The target is RelE, the toxin of a bacterial toxin–antitoxin addiction module. The site is a mostly helical surface where exposed isoleucines are bordered by polar and charged side chains, and the binder is a nanobody of 112 residues. All structures and binding outcomes here are computed predictions, with no measurements behind them.

Target sequence: MVTEWSIETYETSGGSKPVDEFIQKQQPKTIAKIIHHNILLRQYGNRLGMPHAKNLGSGLFELRIRGKEEIRIFYCFKQKTVFLLHAFKKQTRKTPQRELEVALKRIEELLT

Starting nanobody sequence: EVQLVESGGGLVQAGGSLRLSCVASGISDLLYAIAWYRQPPGNERDWVATIFIGITYYADSVKGRFTVSRDNAKNTLYLQMNSLEPEDTATYYCWDFEEEIWGQGTLVTVSS

This is the structural model for those sequences.
Amino acid sequence: MVTEWSIETYETSGGSKPVDEFIQKQQPKTIAKIIHHNILLRQYGNRLGMPHAKNLGSGLFELRIRGKEEIRIFYCFKQKTVFLLHAFKKQTRKTPQRELEVALKRIEELLT
Amino acid sequence: EVQLVESGGGLVQAGGSLRLSCVASGISDLLYAIAWYRQPPGNERDWVATIFIGITYYADSVKGRFTVSRDNAKNTLYLQMNSLEPEDTATYYCWDFEEEIWGQGTLVTVSS
């Protein structure tokens, strides 16, 4: 199967990778679900849609990992690369504004 | 045809070390998301470790003793197993998340 997209995770100026750290803390079954959704994202890129992905506007997208745990990963595109910007467990029905603000700041850093 | 072939298994004394190899062949030249599993005699297949987006994840029972690494030029995944215990006796398999295939397995026997 030919994949069209690379996936990379956001790296802070200090060299840490918050999305990687988030994923490492999850249970093995949850990690497997995250991997599965990232494989879909790698295959489909900007064509991936609901129920797996949601376009949030302004170049920001949300990867939706559903199940016993609800996980969201915000991402954007730059050339042929998908950048995973921010990951969190969704504990309320609405995404807290601070999670969006983290992702928006990071997308601004990558695209400017 | 994509195939995974494990090797490096054998008989080893408790406290010893082994390095297993998983070679991918076929159309895949990237090991994007690959895991090691093991099946103890008469038991179910248990997750051991995963490499995904350059990060490794380990089962608690092997953390600190086993190390996964990858040689992309050889399309090969390694499992370095140190401080082996009799409980590590199993057939070890690699699993490709993207292709959804298993290897044939390699037997590791750890004697007292």

Residues are numbered sequentially along each chain, not by an antibody scheme. In the starting model, the binder's Y32, in CDR1, rests against target I39 and R42. In CDR2, F52 covers target I35 and N38, while I55 and Y57 lie along the stretch from target D20 to I31. In CDR3, F97 meets target A32 and I35, and E98 pairs with target R42.

The first round tests F97->H, and the variant's predicted binding roughly parallels that of the starting design. Histidine keeps a flat ring against target I35 but no longer reaches target A32. A smaller, more polar ring thus seems tolerated without offering an advantage, and F97 stays.

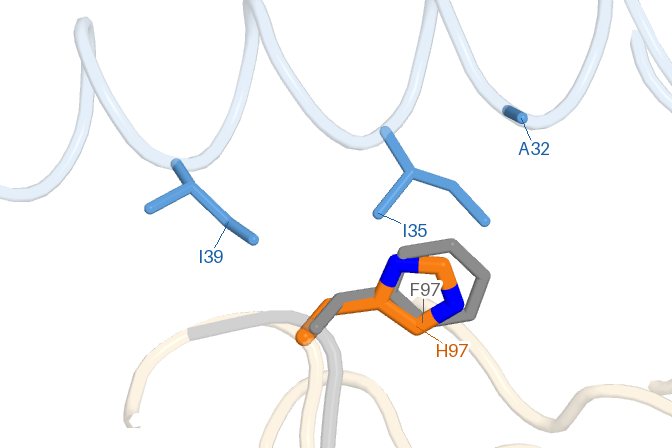
F97->H beside target A32, I35 and I39, with the old side chain gray, the new one orange and target residues blue. Throughout, dashed lines are the polar contacts of just the one model drawn; the text counts only contacts that most of the models share.

Carrying E98->D, the binder forms an interaction with the target that is predicted to be weaker than that of the starting design. Aspartate preserves the salt bridge to target R42 but, being one methylene shorter, loses contact with target I39. Although binder F97 now touches that isoleucine, the result suggests that position 98 contributes through packing and that charge alone is not enough.

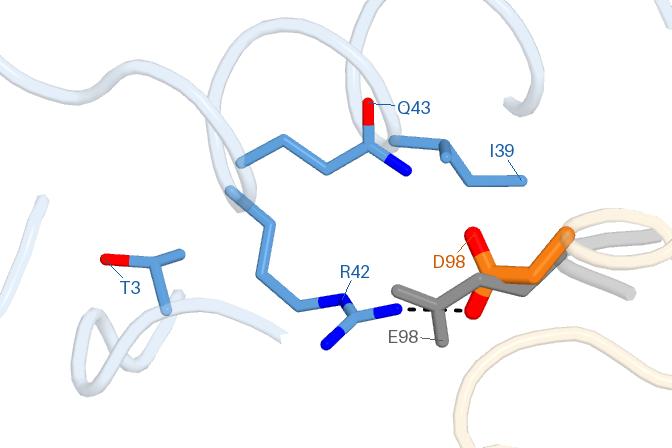
E98->D with target I39, R42 and Q43.

The Y32->F/F52->W variant brings no clear gain or loss in predicted binding and is set aside. Binder F32 adds a contact with target I7, and the larger W52 extends to target I23 and I34. Meanwhile, binder I53 leaves target T9, and binder E98 comes near the like charge of target E4. A broader set of contacts need not make a better interface.

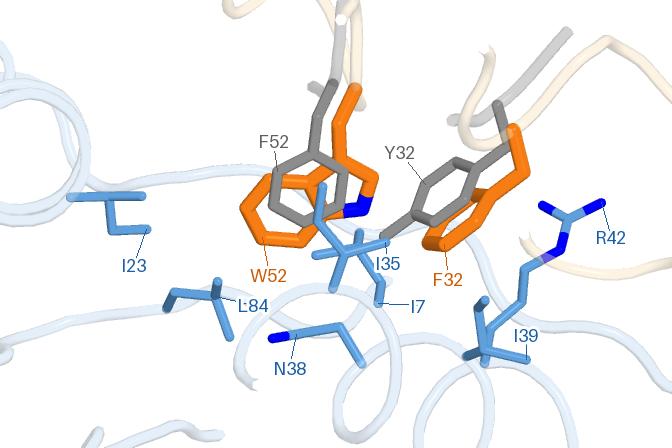
Y32->F/F52->W among target I7, I23, I35, N38, I39 and R42.

I27->L/I55->R/Y57->F/F97->H leaves the modelled hold on the target looser than that of the starting design. Binder R55 forms a salt bridge with target D20, but also approaches the positive target K17 and gives up packing against target Q24. Binder F57 loses target I31, H97 loses target A32, and L27 has no stable partner. The backbone hydrogen bond from binder T56 to target Q24 disappears too. Disturbance of CDR2 is a plausible cause, though no single substitution can be blamed.

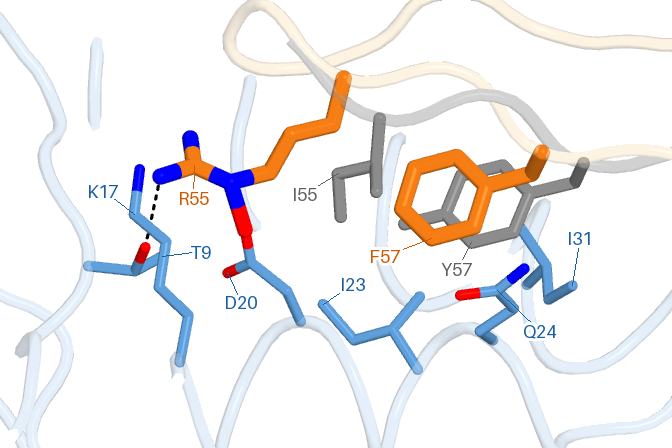
I55->R and Y57->F near target K17, D20, I23, Q24 and I31.

Under Y32->F alone, predicted affinity goes up, and this variant becomes the best design so far. Without its hydroxyl, the ring keeps target I39 and R42 and adds target I7 and N38, although binder I53 again leaves target T9. A wholly nonpolar ring probably settles more easily between the isoleucines. The comparison also suggests that tryptophan at binder position 52 cancels this benefit in the third round.

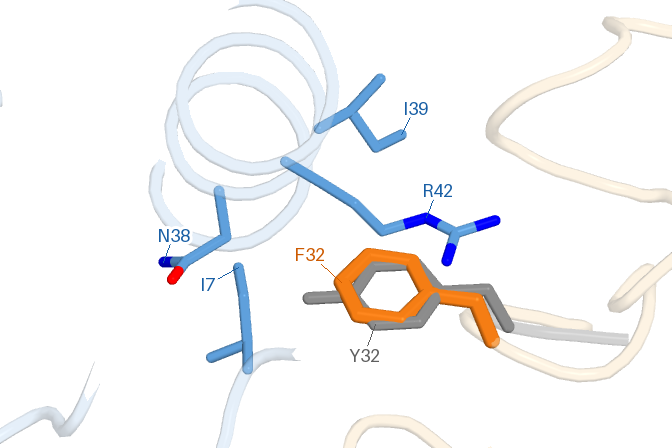
Y32->F with target I7, N38, I39 and R42.

The short version for F32->M/F52->T/I55->Q/Y57->L is that much worse binding is expected. The variant cannot be placed reliably on the target, so its contacts are unknown. The substitutions remove rings that cover target I7, I31, I35 and I39, and put a polar amide where binder I55 meets target I23. Losing so much shaped nonpolar surface may explain the result.

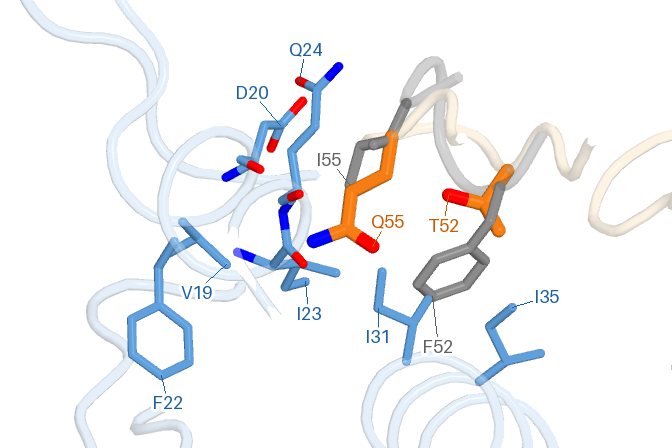
F52->T and I55->Q laid onto the earlier design's pose, near target D20, I23, Q24 and I35.

In predicted binding, the D29->I/A33->F/F52->L/F97->Y variant underperforms the best design so far by a wide margin. Again, no dependable binding geometry emerges. Isoleucine cannot reproduce the salt bridge from binder D29 to target R42, and phenylalanine may be too bulky where binder A33 grazes target I35. These remain possibilities, since the rings at binder positions 52 and 97 change at the same time.

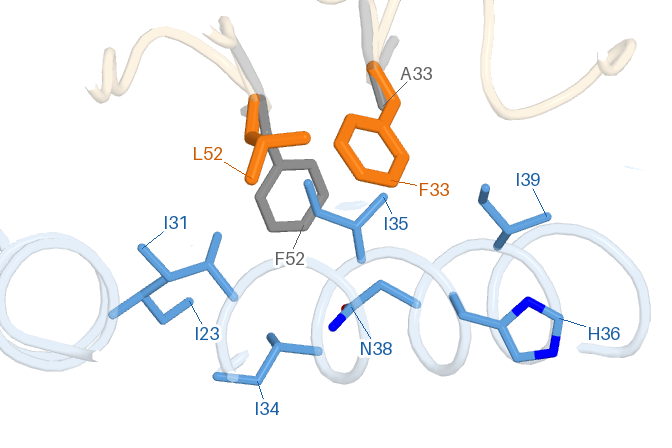
A33->F and F52->L superimposed on the earlier design's pose, beside target I34, I35, N38 and I39.

With F32->P/Y57->T/F97->H/E98->K, the binder forms a weaker computed interaction than the best design so far. Binder P32 retains only target R42, abandoning target I7, N38 and I39. Binder K98 exchanges the salt bridge to target R42 for one to target E4, while T57 and H97 still reach target I31 and I35, respectively. The lost ring at position 32 is a reasonable suspect, although this round does not isolate it.

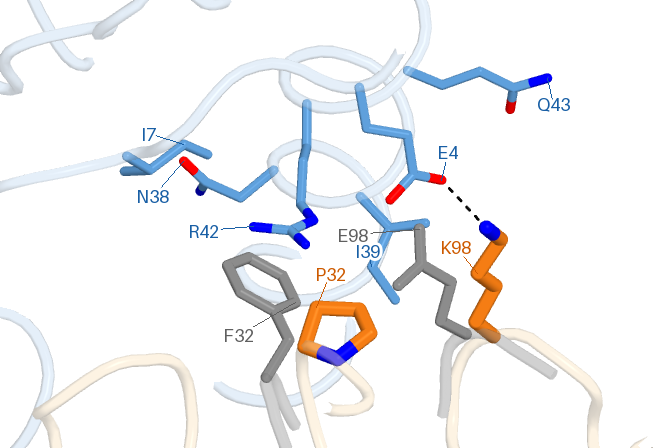
F32->P and E98->K with target E4, I7, N38, I39 and R42.

The G54->S/F97->Y variant is a keeper, predicted to bind better than the best design so far. Where glycine has no lasting contact, binder S54 hydrogen-bonds to target K17 and D20, a pairing that suits a hydroxyl able both to accept and to donate. Binder Y97 stays against target I35, and binder I53 gains target I7. The new hydrogen bonds are an attractive explanation, but the substitutions share the credit and both are carried forward.

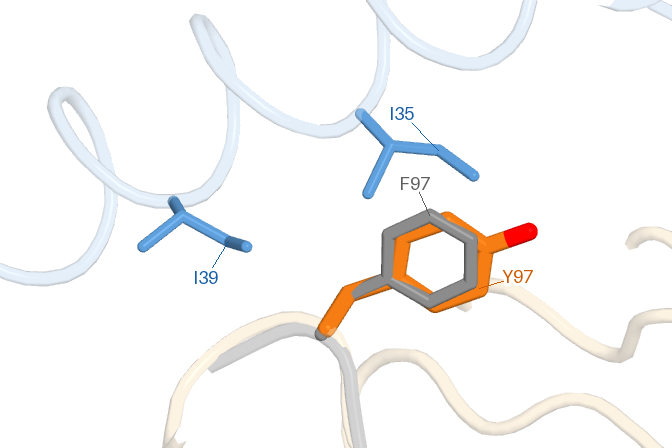
F97->Y beside target I35 and I39.

S54->Y leaves the predicted hold on the target looser. Tyrosine also has a hydroxyl, but carries it at the end of a large ring, and it merely brushes target E8, K17 and D20. The serine's hydrogen bonds are lost, which suggests that this polar corner needs its partner close to the binder's backbone.

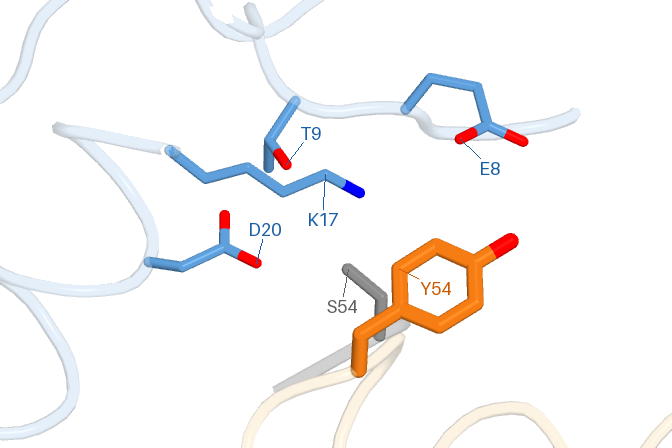
S54->Y near target E8, T9, K17 and D20.

Under F52->L, computed affinity goes down sharply. Leucine still touches target I35 but loses target N38. That modest change in contacts does not fully explain so large a drop; perhaps a branched side chain cannot fill the space as a flat ring does. The same substitution may well contribute to the poor result of the seventh round.

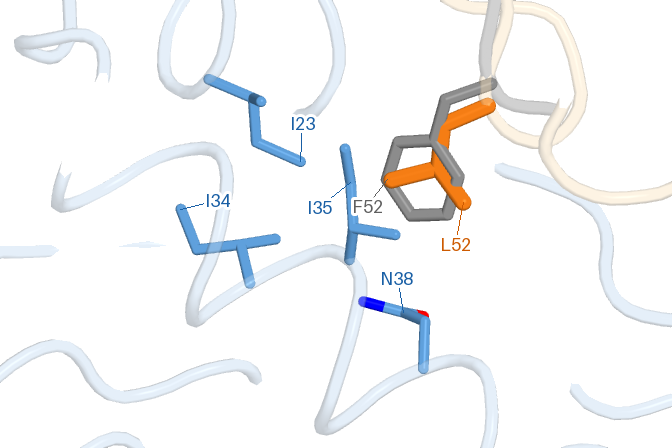
F52->L among target I23, I34, I35 and N38.

For A33->N/Y57->R, the prediction in short is far worse binding. No trustworthy model of the complex is available to explain it. In the best design so far, binder A33 lies close to target I35, and binder Y57 rests on target I31 and I35. Placing an amide and a charge against this nonpolar patch would probably cost them their hydration with little in return.

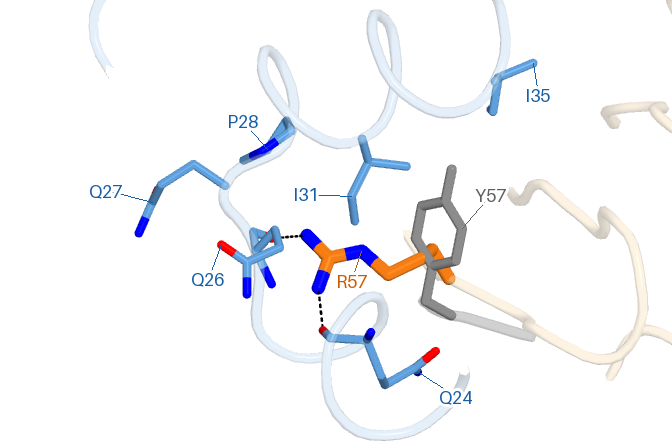
Y57->R with target Q24, P28, I31 and I35.

The Y57->I variant's predicted binding outperforms that of the best design so far, and the substitution is kept. Isoleucine maintains the contact with target I31 but gives up target I35, so the contacts alone do not account for the gain. One possibility is that a compact nonpolar side chain fits this part of the interface more easily than tyrosine.

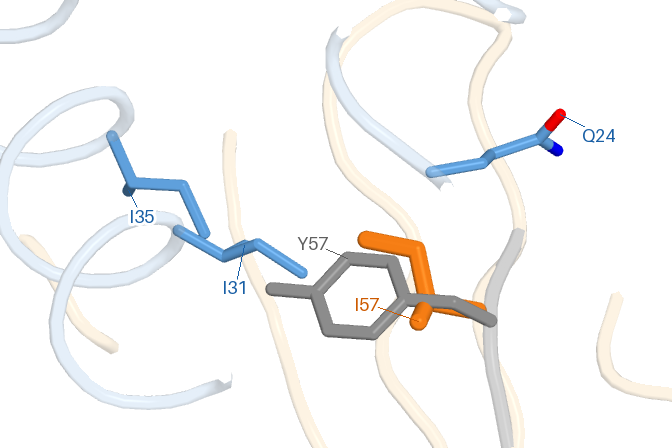
Y57->I beside target Q24, I31 and I35.

Carrying F32->Y/Y97->M, the binder is expected to interact more weakly than the best design so far. Binder Y32 loses target N38, while M97 remains against target I35. CDR2 is affected as well: F52 loses target I34, I53 loses target I7, and S54 loses its hydrogen bond to target K17. The result agrees with the earlier preference for phenylalanine at position 32, though removing the ring at 97 may also matter.

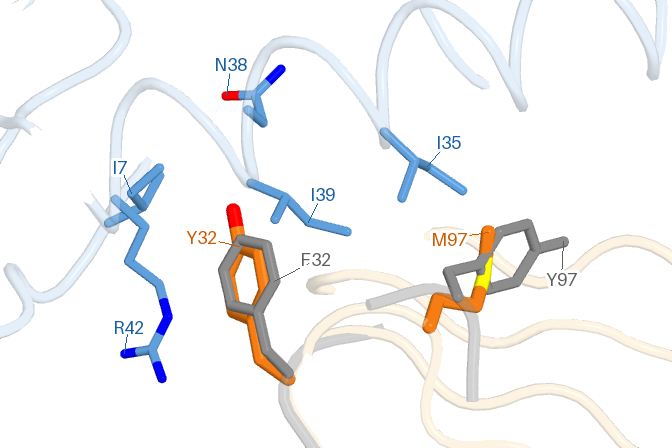
F32->Y/Y97->M with target I7, I35, N38, I39 and R42.

The I55->M/I57->A/E98->A/E100->R variant is one to keep, with better predicted binding than the best design so far. Binder M55 preserves the contacts with target D20, I23 and Q24, and A57 touches target Q24 in place of I31. Binder A98 keeps target I39 while giving up the salt bridge to target R42 and a hydrogen bond to target Q43. Binder R100 makes no persistent contact.

Elsewhere, binder A33 now rests on target I35, framework W47 meets target P28, and binder F52 trades target I34 for I23. The smaller side chains may let the surfaces settle closer together, but the individual effects cannot be separated. In this combination, at least, the salt bridge from position 98 is dispensable.

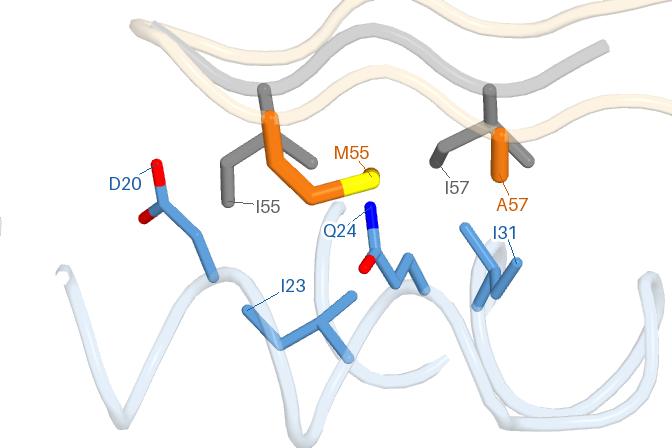
I55->M and I57->A near target D20, I23, Q24 and I31.

F32->I/I53->P leaves the modelled hold far looser than that of the best design so far. Binder I32, like proline before it, reaches only target R42, suggesting that nonpolar character cannot replace the ring's shape and reach. Binder P53 only grazes target I7, and its neighbor S54 loses a hydrogen bond to target T9, perhaps because proline constrains the loop. Either substitution, or both, could be responsible.

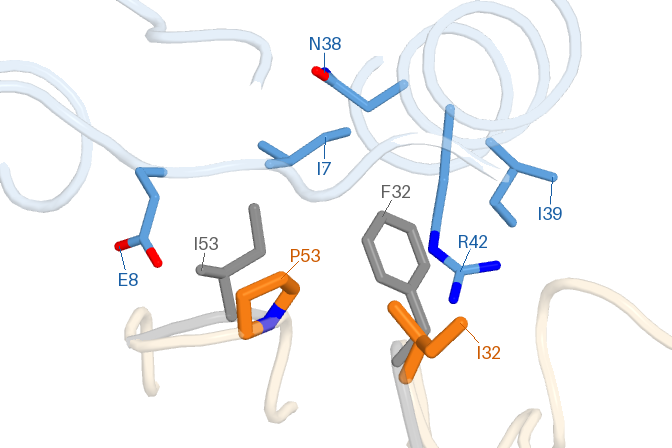
F32->I/I53->P with target I7, E8, N38, I39 and R42.

The best design overall is therefore that of the fifteenth round. It carries Y32->F/G54->S/I55->M/Y57->A/F97->Y/E98->A/E100->R and is predicted to bind far better than the starting nanobody, through a confidently modelled interface.

Final sequence: EVQLVESGGGLVQAGGSLRLSCVASGISDLLFAIAWYRQPPGNERDWVATIFISMTAYADSVKGRFTVSRDNAKNTLYLQMNSLEPEDTATYYCWDYAERIWGQGTLVTVSS

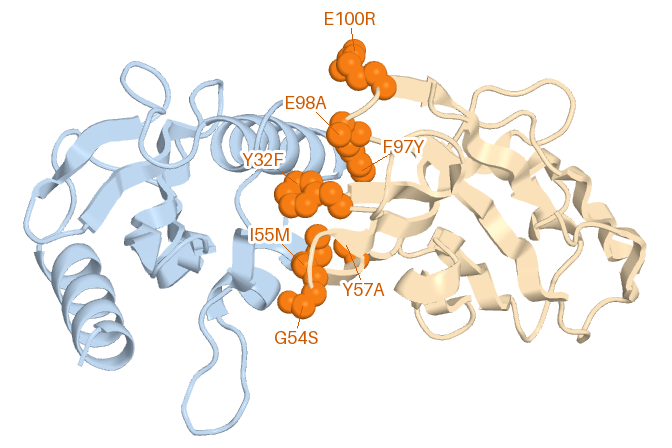
The final complex, with the target pale blue, the binder pale orange and side chains that differ from the start shown as orange spheres.

Against RelE, the predictions favor a binder built around phenylalanines at positions 32 and 52, the first covering target I7, N38, I39 and R42, and the second target I23, I35 and N38. Around them, the preferred design has a ring at 97 against target I35, a flexible nonpolar side chain at 55 against target I23, and small nonpolar residues at 33, 57 and 98. Binder W47 and I53 extend the packing to target P28 and I7. At the polar edge, the short hydroxyl side chain of binder S54 bonds to target T9, K17 and D20, and binder T56 makes a backbone hydrogen bond to target Q24.

The predictions argue against leucine at binder position 52, tyrosine at 32 or 54, and aspartate at 98, and show no benefit from tryptophan at 52. With less certainty, because the evidence comes from combined substitutions, they also discourage removing the ring at 32, placing proline at 53, and introducing an amide at 33 or arginine at 55 or 57. Overall, they favor a close fit to the target's isoleucines over added bulk or additional salt bridges.